# Shaping a minibinder against uroporphyrinogen-III C-methyltransferase

How can a small helical protein grip a surface where charged and oily groups lie side by side? This site on uroporphyrinogen-III C-methyltransferase from Chitinophagaceae mixes glutamates and basic residues with prolines and other nonpolar side chains, spread over helices and loops. A partner has to cover the nonpolar patches without stranding charges away from water.

Target sequence: MKFRVTGAATAKSQEQEIRVSIIGAGPGDPELLTLKAARLLSEADVVLTDRLVSQEILDTHVRIGAKIVFVGKEGRTQSGSVAQNEIDRLIVKYAKQGRKVVRLKGGDVAIFSNVLDELESLKQAGIAYQIVPGITAASGASAYAGMPLTARGYSRGVRFQTYSERYPVAPDYWQQLASTDDTLVFYMTGENWFELASLLKTNGIDGSKYISIIQQATTPYQKVNTYQFKELISPPKEQHFISPSLLVIGRVPELHQAYCWLSQIPDEQIQPYFRSSTSRAVEVINHKKRSA

Starting minibinder: GIEEIIKILKEILGKALTLEEIRELLDRVEEEIGDKDGESYRKARESIKKAREVLDEYDGDEEDKEEALRAINYETAKALQILLREREEQ

All the complexes here are computer models, and all binding outcomes are predictions drawn from them, not measurements.

The 90-residue binder meets the target mainly through its fourth helix, helped by its first helix and the loop that follows. Residues numbered up to 90 below are the binder's, and higher numbers are the target's. Each variant is built on the template, the best design so far, and compared with it.

## Ala16Tyr + Leu84Met

Ala16, in the binder's loop, rests against the target's Lys237, while Leu84 on helix 4 only grazes Glu165. This variant is predicted to be a weaker binder than the template.

Tyr16 reaches Ser234 as well as Lys237, and Met84 finds Leu199, but the binder shifts on the target. The new contacts do not explain the loss, and neither change is kept.

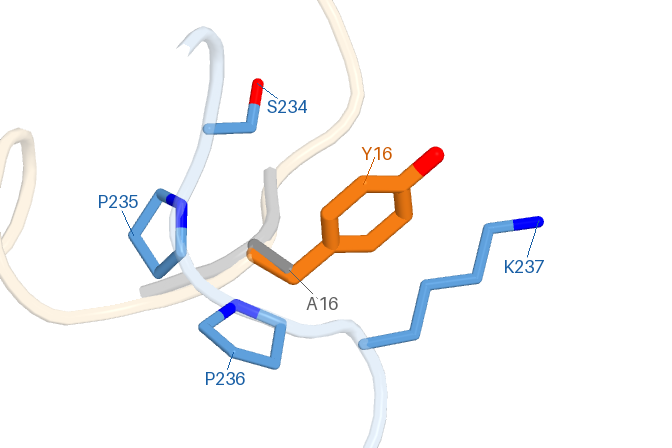
Ala16Tyr beside the target's Ser234, Pro235, Pro236 and Lys237, with the old side chain gray, the new one orange and target residues blue. These views use one predicted model apiece and draw its polar contacts as dashes; the text counts only contacts that most of the models share.

## Glu66Arg + Arg85His

Both positions lie on helix 4, where Glu66 leans on the target's Ile233 and Arg85 on Pro171. The model suggests that the pair leaves affinity far lower than before.

No reliable binding arrangement emerges. Reversing the charge at 66 or shortening the side chain at 85 could be responsible, and the template stays.

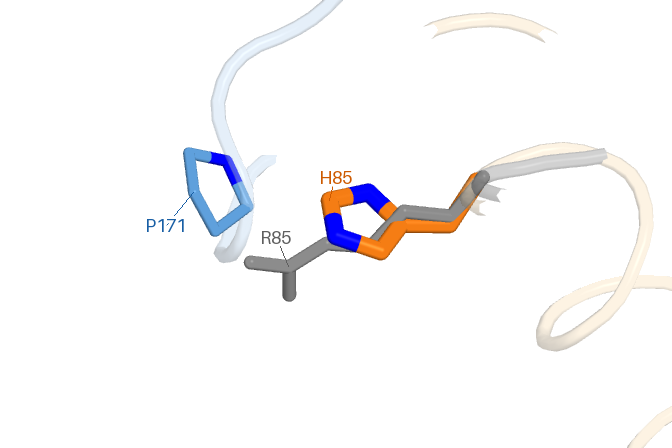
Arg85His near the target's Pro171, with the variant overlaid on the template's pose.

## Ala16Tyr + Arg85Tyr

The binder's Ala16 touches Lys237, and its Arg85 lies against Pro171. The variant is expected to bind more strongly than the template.

Tyr16 again spans Ser234 and Lys237, while Tyr85 keeps the Pro171 contact. Aromatic rings often sit well against proline, which may help here. Since Tyr16 also appears in a losing variant, its worth alone is uncertain. Both tyrosines enter the template.

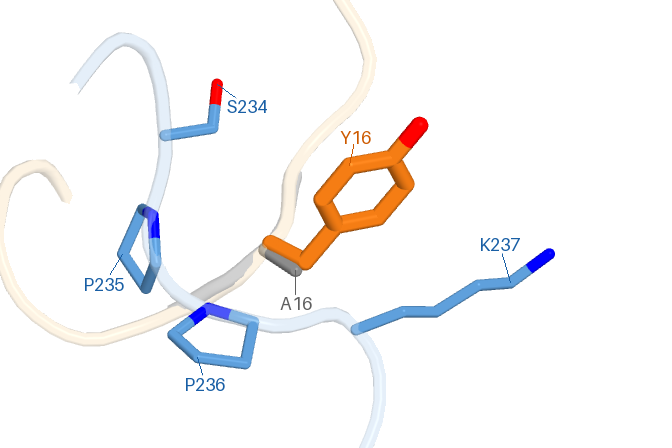
Ala16Tyr alongside the target loop from Ser234 to Lys237.

## Lys10Arg + Leu84Met

Lys10 on helix 1 forms salt bridges with the target's Glu165 and Glu195, and Leu84 just brushes Tyr163 and Glu165. Predicted binding improves over the template.

Arg10 keeps both salt bridges and now lies against both glutamates. Met84 settles against Glu165 and Leu199, and the binder's Ala77 gains contact with Leu199 and Thr202 as Lys78 draws away from Thr202. Arginine's broad charged group and methionine's flexible reach plausibly give a closer fit, though their shares cannot be separated. Both are carried forward.

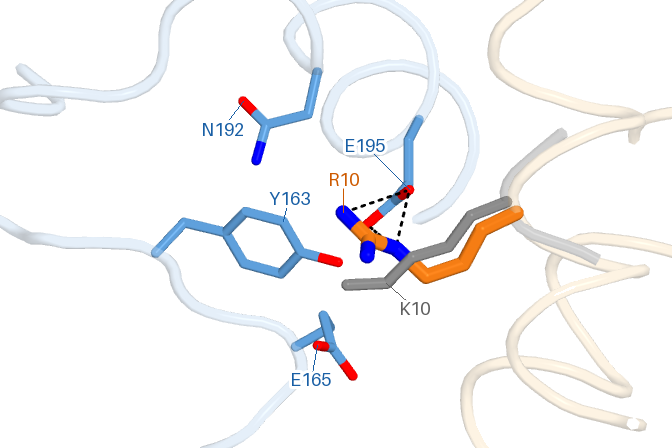
Lys10Arg among the target's Tyr163, Glu165, Asn192 and Glu195.

## Asn73Gln + Tyr85Arg

Asn73, on helix 4, hydrogen-bonds to the backbone of the target's Ile233, and Tyr85 covers Pro171. In the prediction, these changes severely compromise affinity.

The model cannot place the binder with confidence. Arg85 is compatible with docking in the starting design, so suspicion falls on Gln73, whose extra methylene may misplace the amide. The template is unchanged.

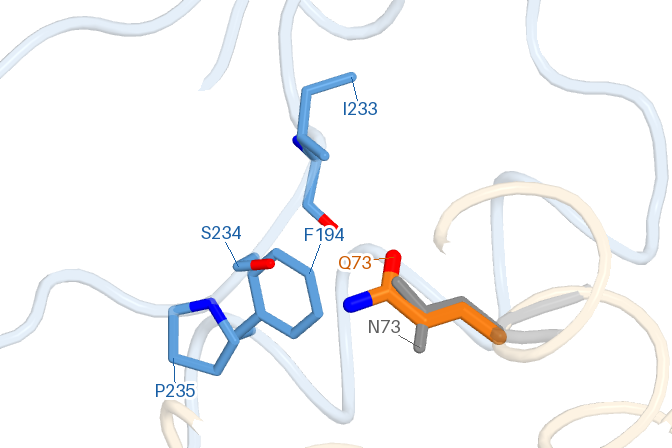
Asn73Gln near the target's Phe194, Ile233, Ser234 and Pro235, superimposed on the template's pose.

## Arg10Lys + Met84Tyr

Arg10 pairs with the target's Glu165 and Glu195, while Met84 touches Glu165 and Leu199. Carrying these changes, the modelled complex appears less stable than the template's.

Lys10 retains only the Glu165 salt bridge. Tyr84 hydrogen-bonds to Glu195 but gives up methionine's packing. The new bond apparently does not repay these losses, so Arg10 and Met84 remain.

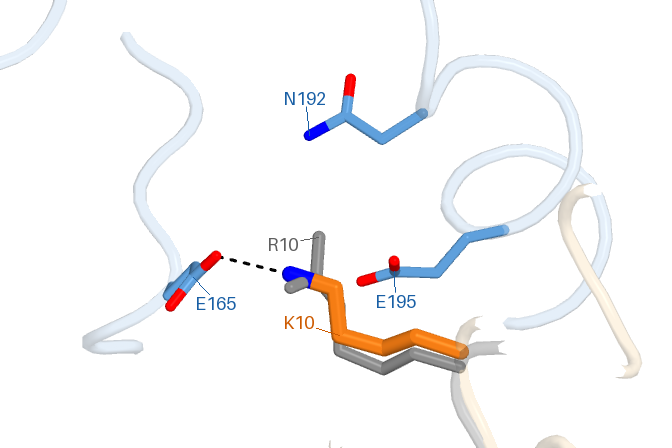
Arg10Lys with the target's Glu165, Asn192 and Glu195.

## Met84Ala + Glu88Met

Met84 lies against the target's Glu165 and Leu199, and Glu88, near the end of helix 4, against Pro168. This variant is predicted to be about as good a binder as the template.

Ala84 loses Leu199 and scarcely reaches Glu165, while Met88 stays on Pro168. Either Met84 contributes little, or a nonpolar residue at 88 offsets its removal. Neither change is adopted.

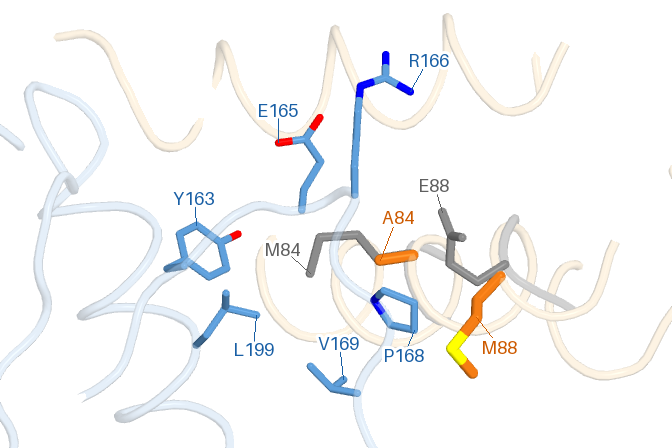
Glu88Met and Met84Ala near the target's Tyr163, Glu165, Arg166, Pro168, Val169 and Leu199.

## Gly14Ala + Leu69Asp + Glu88Gln

Gly14 on helix 1 skims the target's Pro235. On helix 4, Leu69 sits against Ile233 and Glu88 against Pro168. The model suggests that affinity ends up much lower than before.

The binder has no dependable placement. Asp69 is a natural suspect, because it puts a charge where leucine met a hydrocarbon side chain, but the other changes could contribute. All three are dropped.

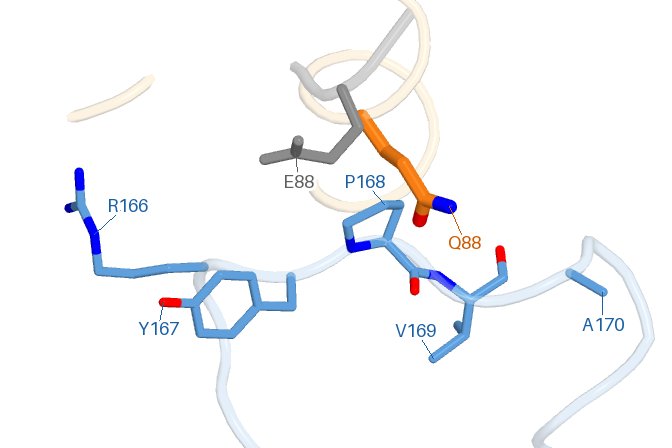
Glu88Gln beside the target loop from Arg166 to Ala170, laid over the template's pose.

## Glu66Leu + Lys78Met + Leu80Val

Along helix 4, Glu66 contacts the target's Ile233, Lys78 lightly touches Thr202, and Leu80 rests on Glu195. The variant is expected to bind far less strongly than the template.

Its docking is too uncertain to read contacts from. Valine is shorter than leucine and less suited to a helix, and removing two charges may also matter. The template stands.

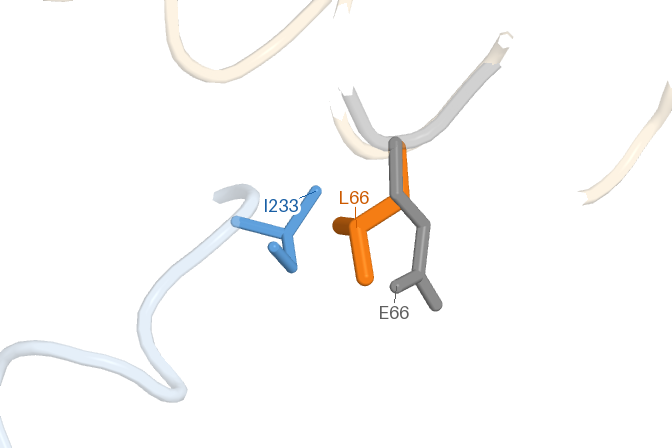
Glu66Leu next to the target's Ile233, with the variant placed in the template's pose.

## Glu66Ile + Leu80Ile

Glu66 borders the target's Ile233, and Leu80 lies against Glu195. Computed binding deteriorates sharply relative to the template.

Again no trustworthy complex forms. This variant and the last share the loss of Glu66 and a side chain at 80 that branches close to the backbone, so either feature could be the cause. Both changes are discarded.

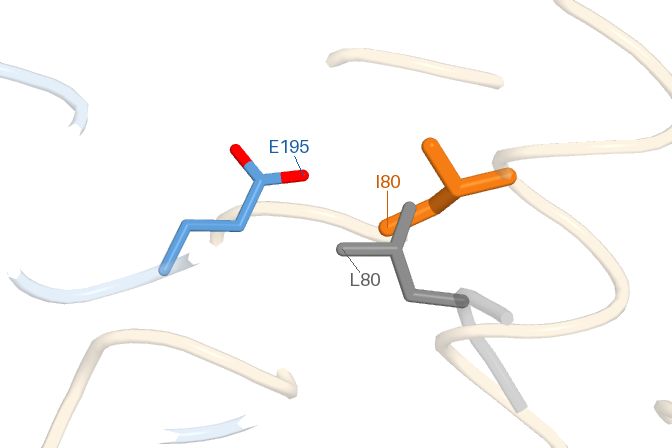
Leu80Ile by the target's Glu195.

## Arg70Gln + Arg87Phe + Glu88Gln

On helix 4, Arg70 touches the target's Ile233 and hydrogen-bonds to the Lys230 backbone, close to the positive Lys201. Arg87 makes a salt bridge and a backbone hydrogen bond with Glu165, close to the positive Arg166. Glu88 contacts Pro168. Together, the changes leave predicted affinity about where it was.

Gln70 keeps only Ile233, and Phe87 lies against Arg166. Gln88 hydrogen-bonds to the backbone of Glu165 and Tyr167 and touches Arg166, Tyr167 and Pro168. These contacts and the relief of like-charge repulsion may balance the arginines' lost bonds. The template is retained.

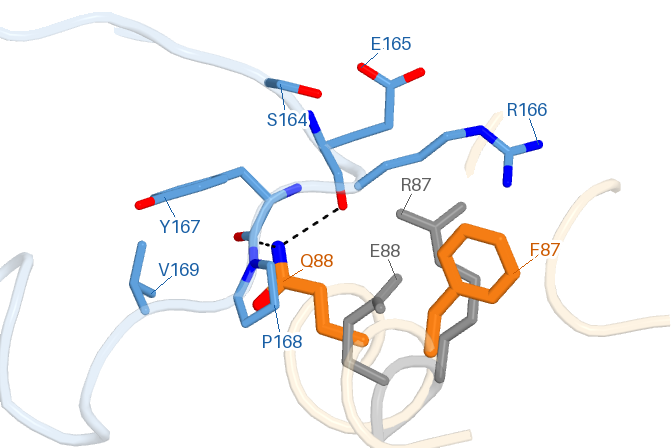
Glu88Gln and Arg87Phe along the target loop from Ser164 to Val169.

## Glu66Tyr + Asn73Ile

Both binder residues engage the target's Ile233, Glu66 by packing and Asn73 by a hydrogen bond to its backbone. With these changes, the modelled complex appears much less stable than the template's.

No convincing docking is found. Isoleucine cannot make asparagine's hydrogen bond and may offer little in exchange, but Glu66 is also gone, so the cause is unresolved. Neither change is kept.

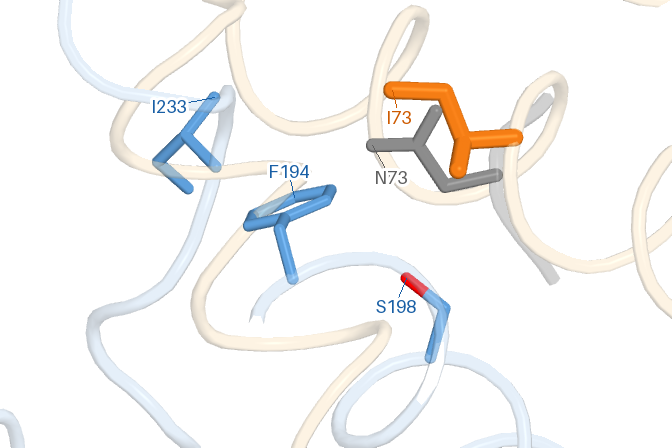
Asn73Ile near the target's Phe194, Ser198 and Ile233, overlaid on the template's pose.

## Asn73Gln + Ala77Leu

Asn73 bonds to the target's Ile233 backbone, and one helical turn along, Ala77 nestles against Ser198, Leu199 and Thr202. This variant is predicted to be by far the weaker binder.

The model settles on no clear arrangement. Leucine may overfill the space around Ala77, although Gln73 has already accompanied one such result and could suffice. The template stays.

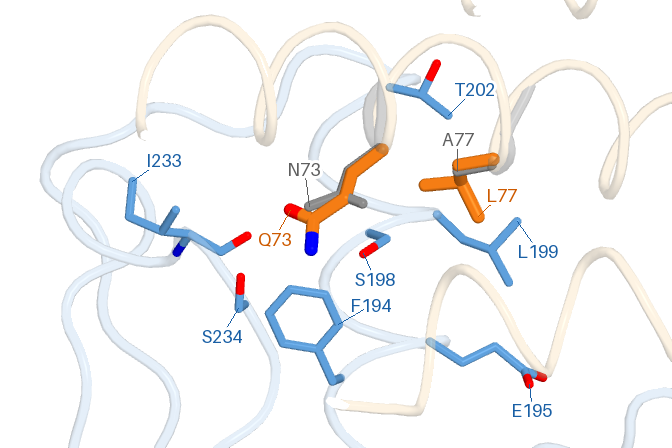
Ala77Leu and Asn73Gln, superimposed on the template's pose, near the target's Phe194, Glu195, Ser198, Leu199, Thr202 and Ile233.

## Thr18Ser + Asn73Tyr + Glu88Ile

Thr18, in the binder's loop, has no lasting contact with the target. Asn73 bonds to the Ile233 backbone, and Glu88 touches Pro168. The model suggests that this combination leaves affinity higher than before.

Tyr73 gives up the hydrogen bond but spreads across Phe194, Ile233, Ser234 and Pro235. Ile88 stays on Pro168, and Ser18 remains uninvolved. Elsewhere, the binder's Leu13 loses Ser198, Tyr16 loses Ser234 and Ala77 loses Leu199. A broad ring may cover this largely nonpolar patch as glutamine and isoleucine cannot, though no variant isolates Tyr73. All three changes are kept.

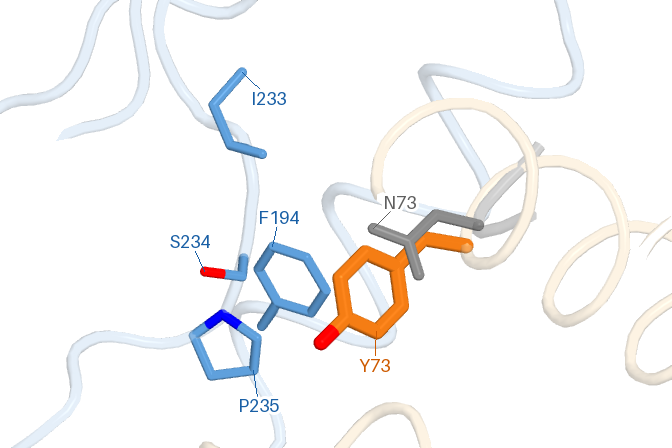
Asn73Tyr with the target's Phe194, Ile233, Ser234 and Pro235.

## The resulting design

The best design overall carries Lys10Arg + Ala16Tyr + Thr18Ser + Asn73Tyr + Leu84Met + Arg85Tyr + Glu88Ile. It is predicted to bind far better than the starting design, and its interface is modelled with confidence.

Final sequence: GIEEIIKILREILGKYLSLEEIRELLDRVEEEIGDKDGESYRKARESIKKAREVLDEYDGDEEDKEEALRAIYYETAKALQILMYERIEQ

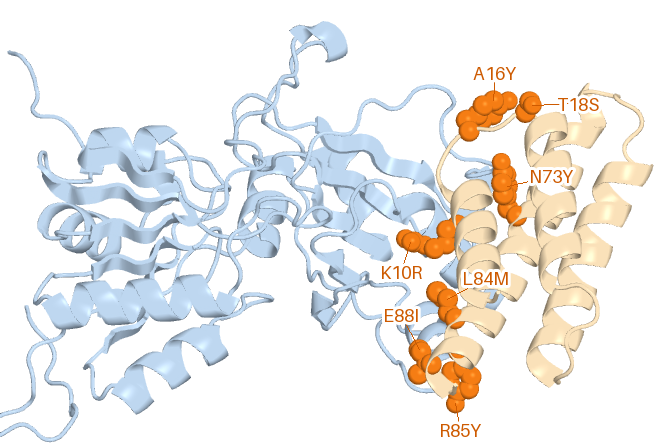
The whole final complex, with the target pale blue, the binder pale orange and side chains that differ from the start as orange spheres.

## What this target wants from a binder

The predictions favor arginine at binder position 10, pairing with the target's Glu165 and Glu195, together with broad nonpolar coverage from helix 4. That means tyrosine at 73 over Phe194 and the Ile233 loop, tyrosine at 85 on Pro171, and isoleucine at 88 on Pro168. Tyr16 against Lys237 and Met84 against Leu199 accompany predicted gains, but their value seems to depend on the other changes.

The favored design also keeps Glu66 and Leu69 on Ile233, a small Ala77, Leu80 on Glu195, and the hydrogen bonds from the Tyr74 backbone to Thr202 and from Gln81 to Asn203. Positions 70, 87 and 88 tolerate at least one joint replacement.

The predictions disfavor variants that replace Glu66, put a charge at 69, use glutamine or isoleucine at 73, enlarge 77, or place valine or isoleucine at 80. Each of these comes with other changes, so they are warnings about combinations, with individual blame still uncertain.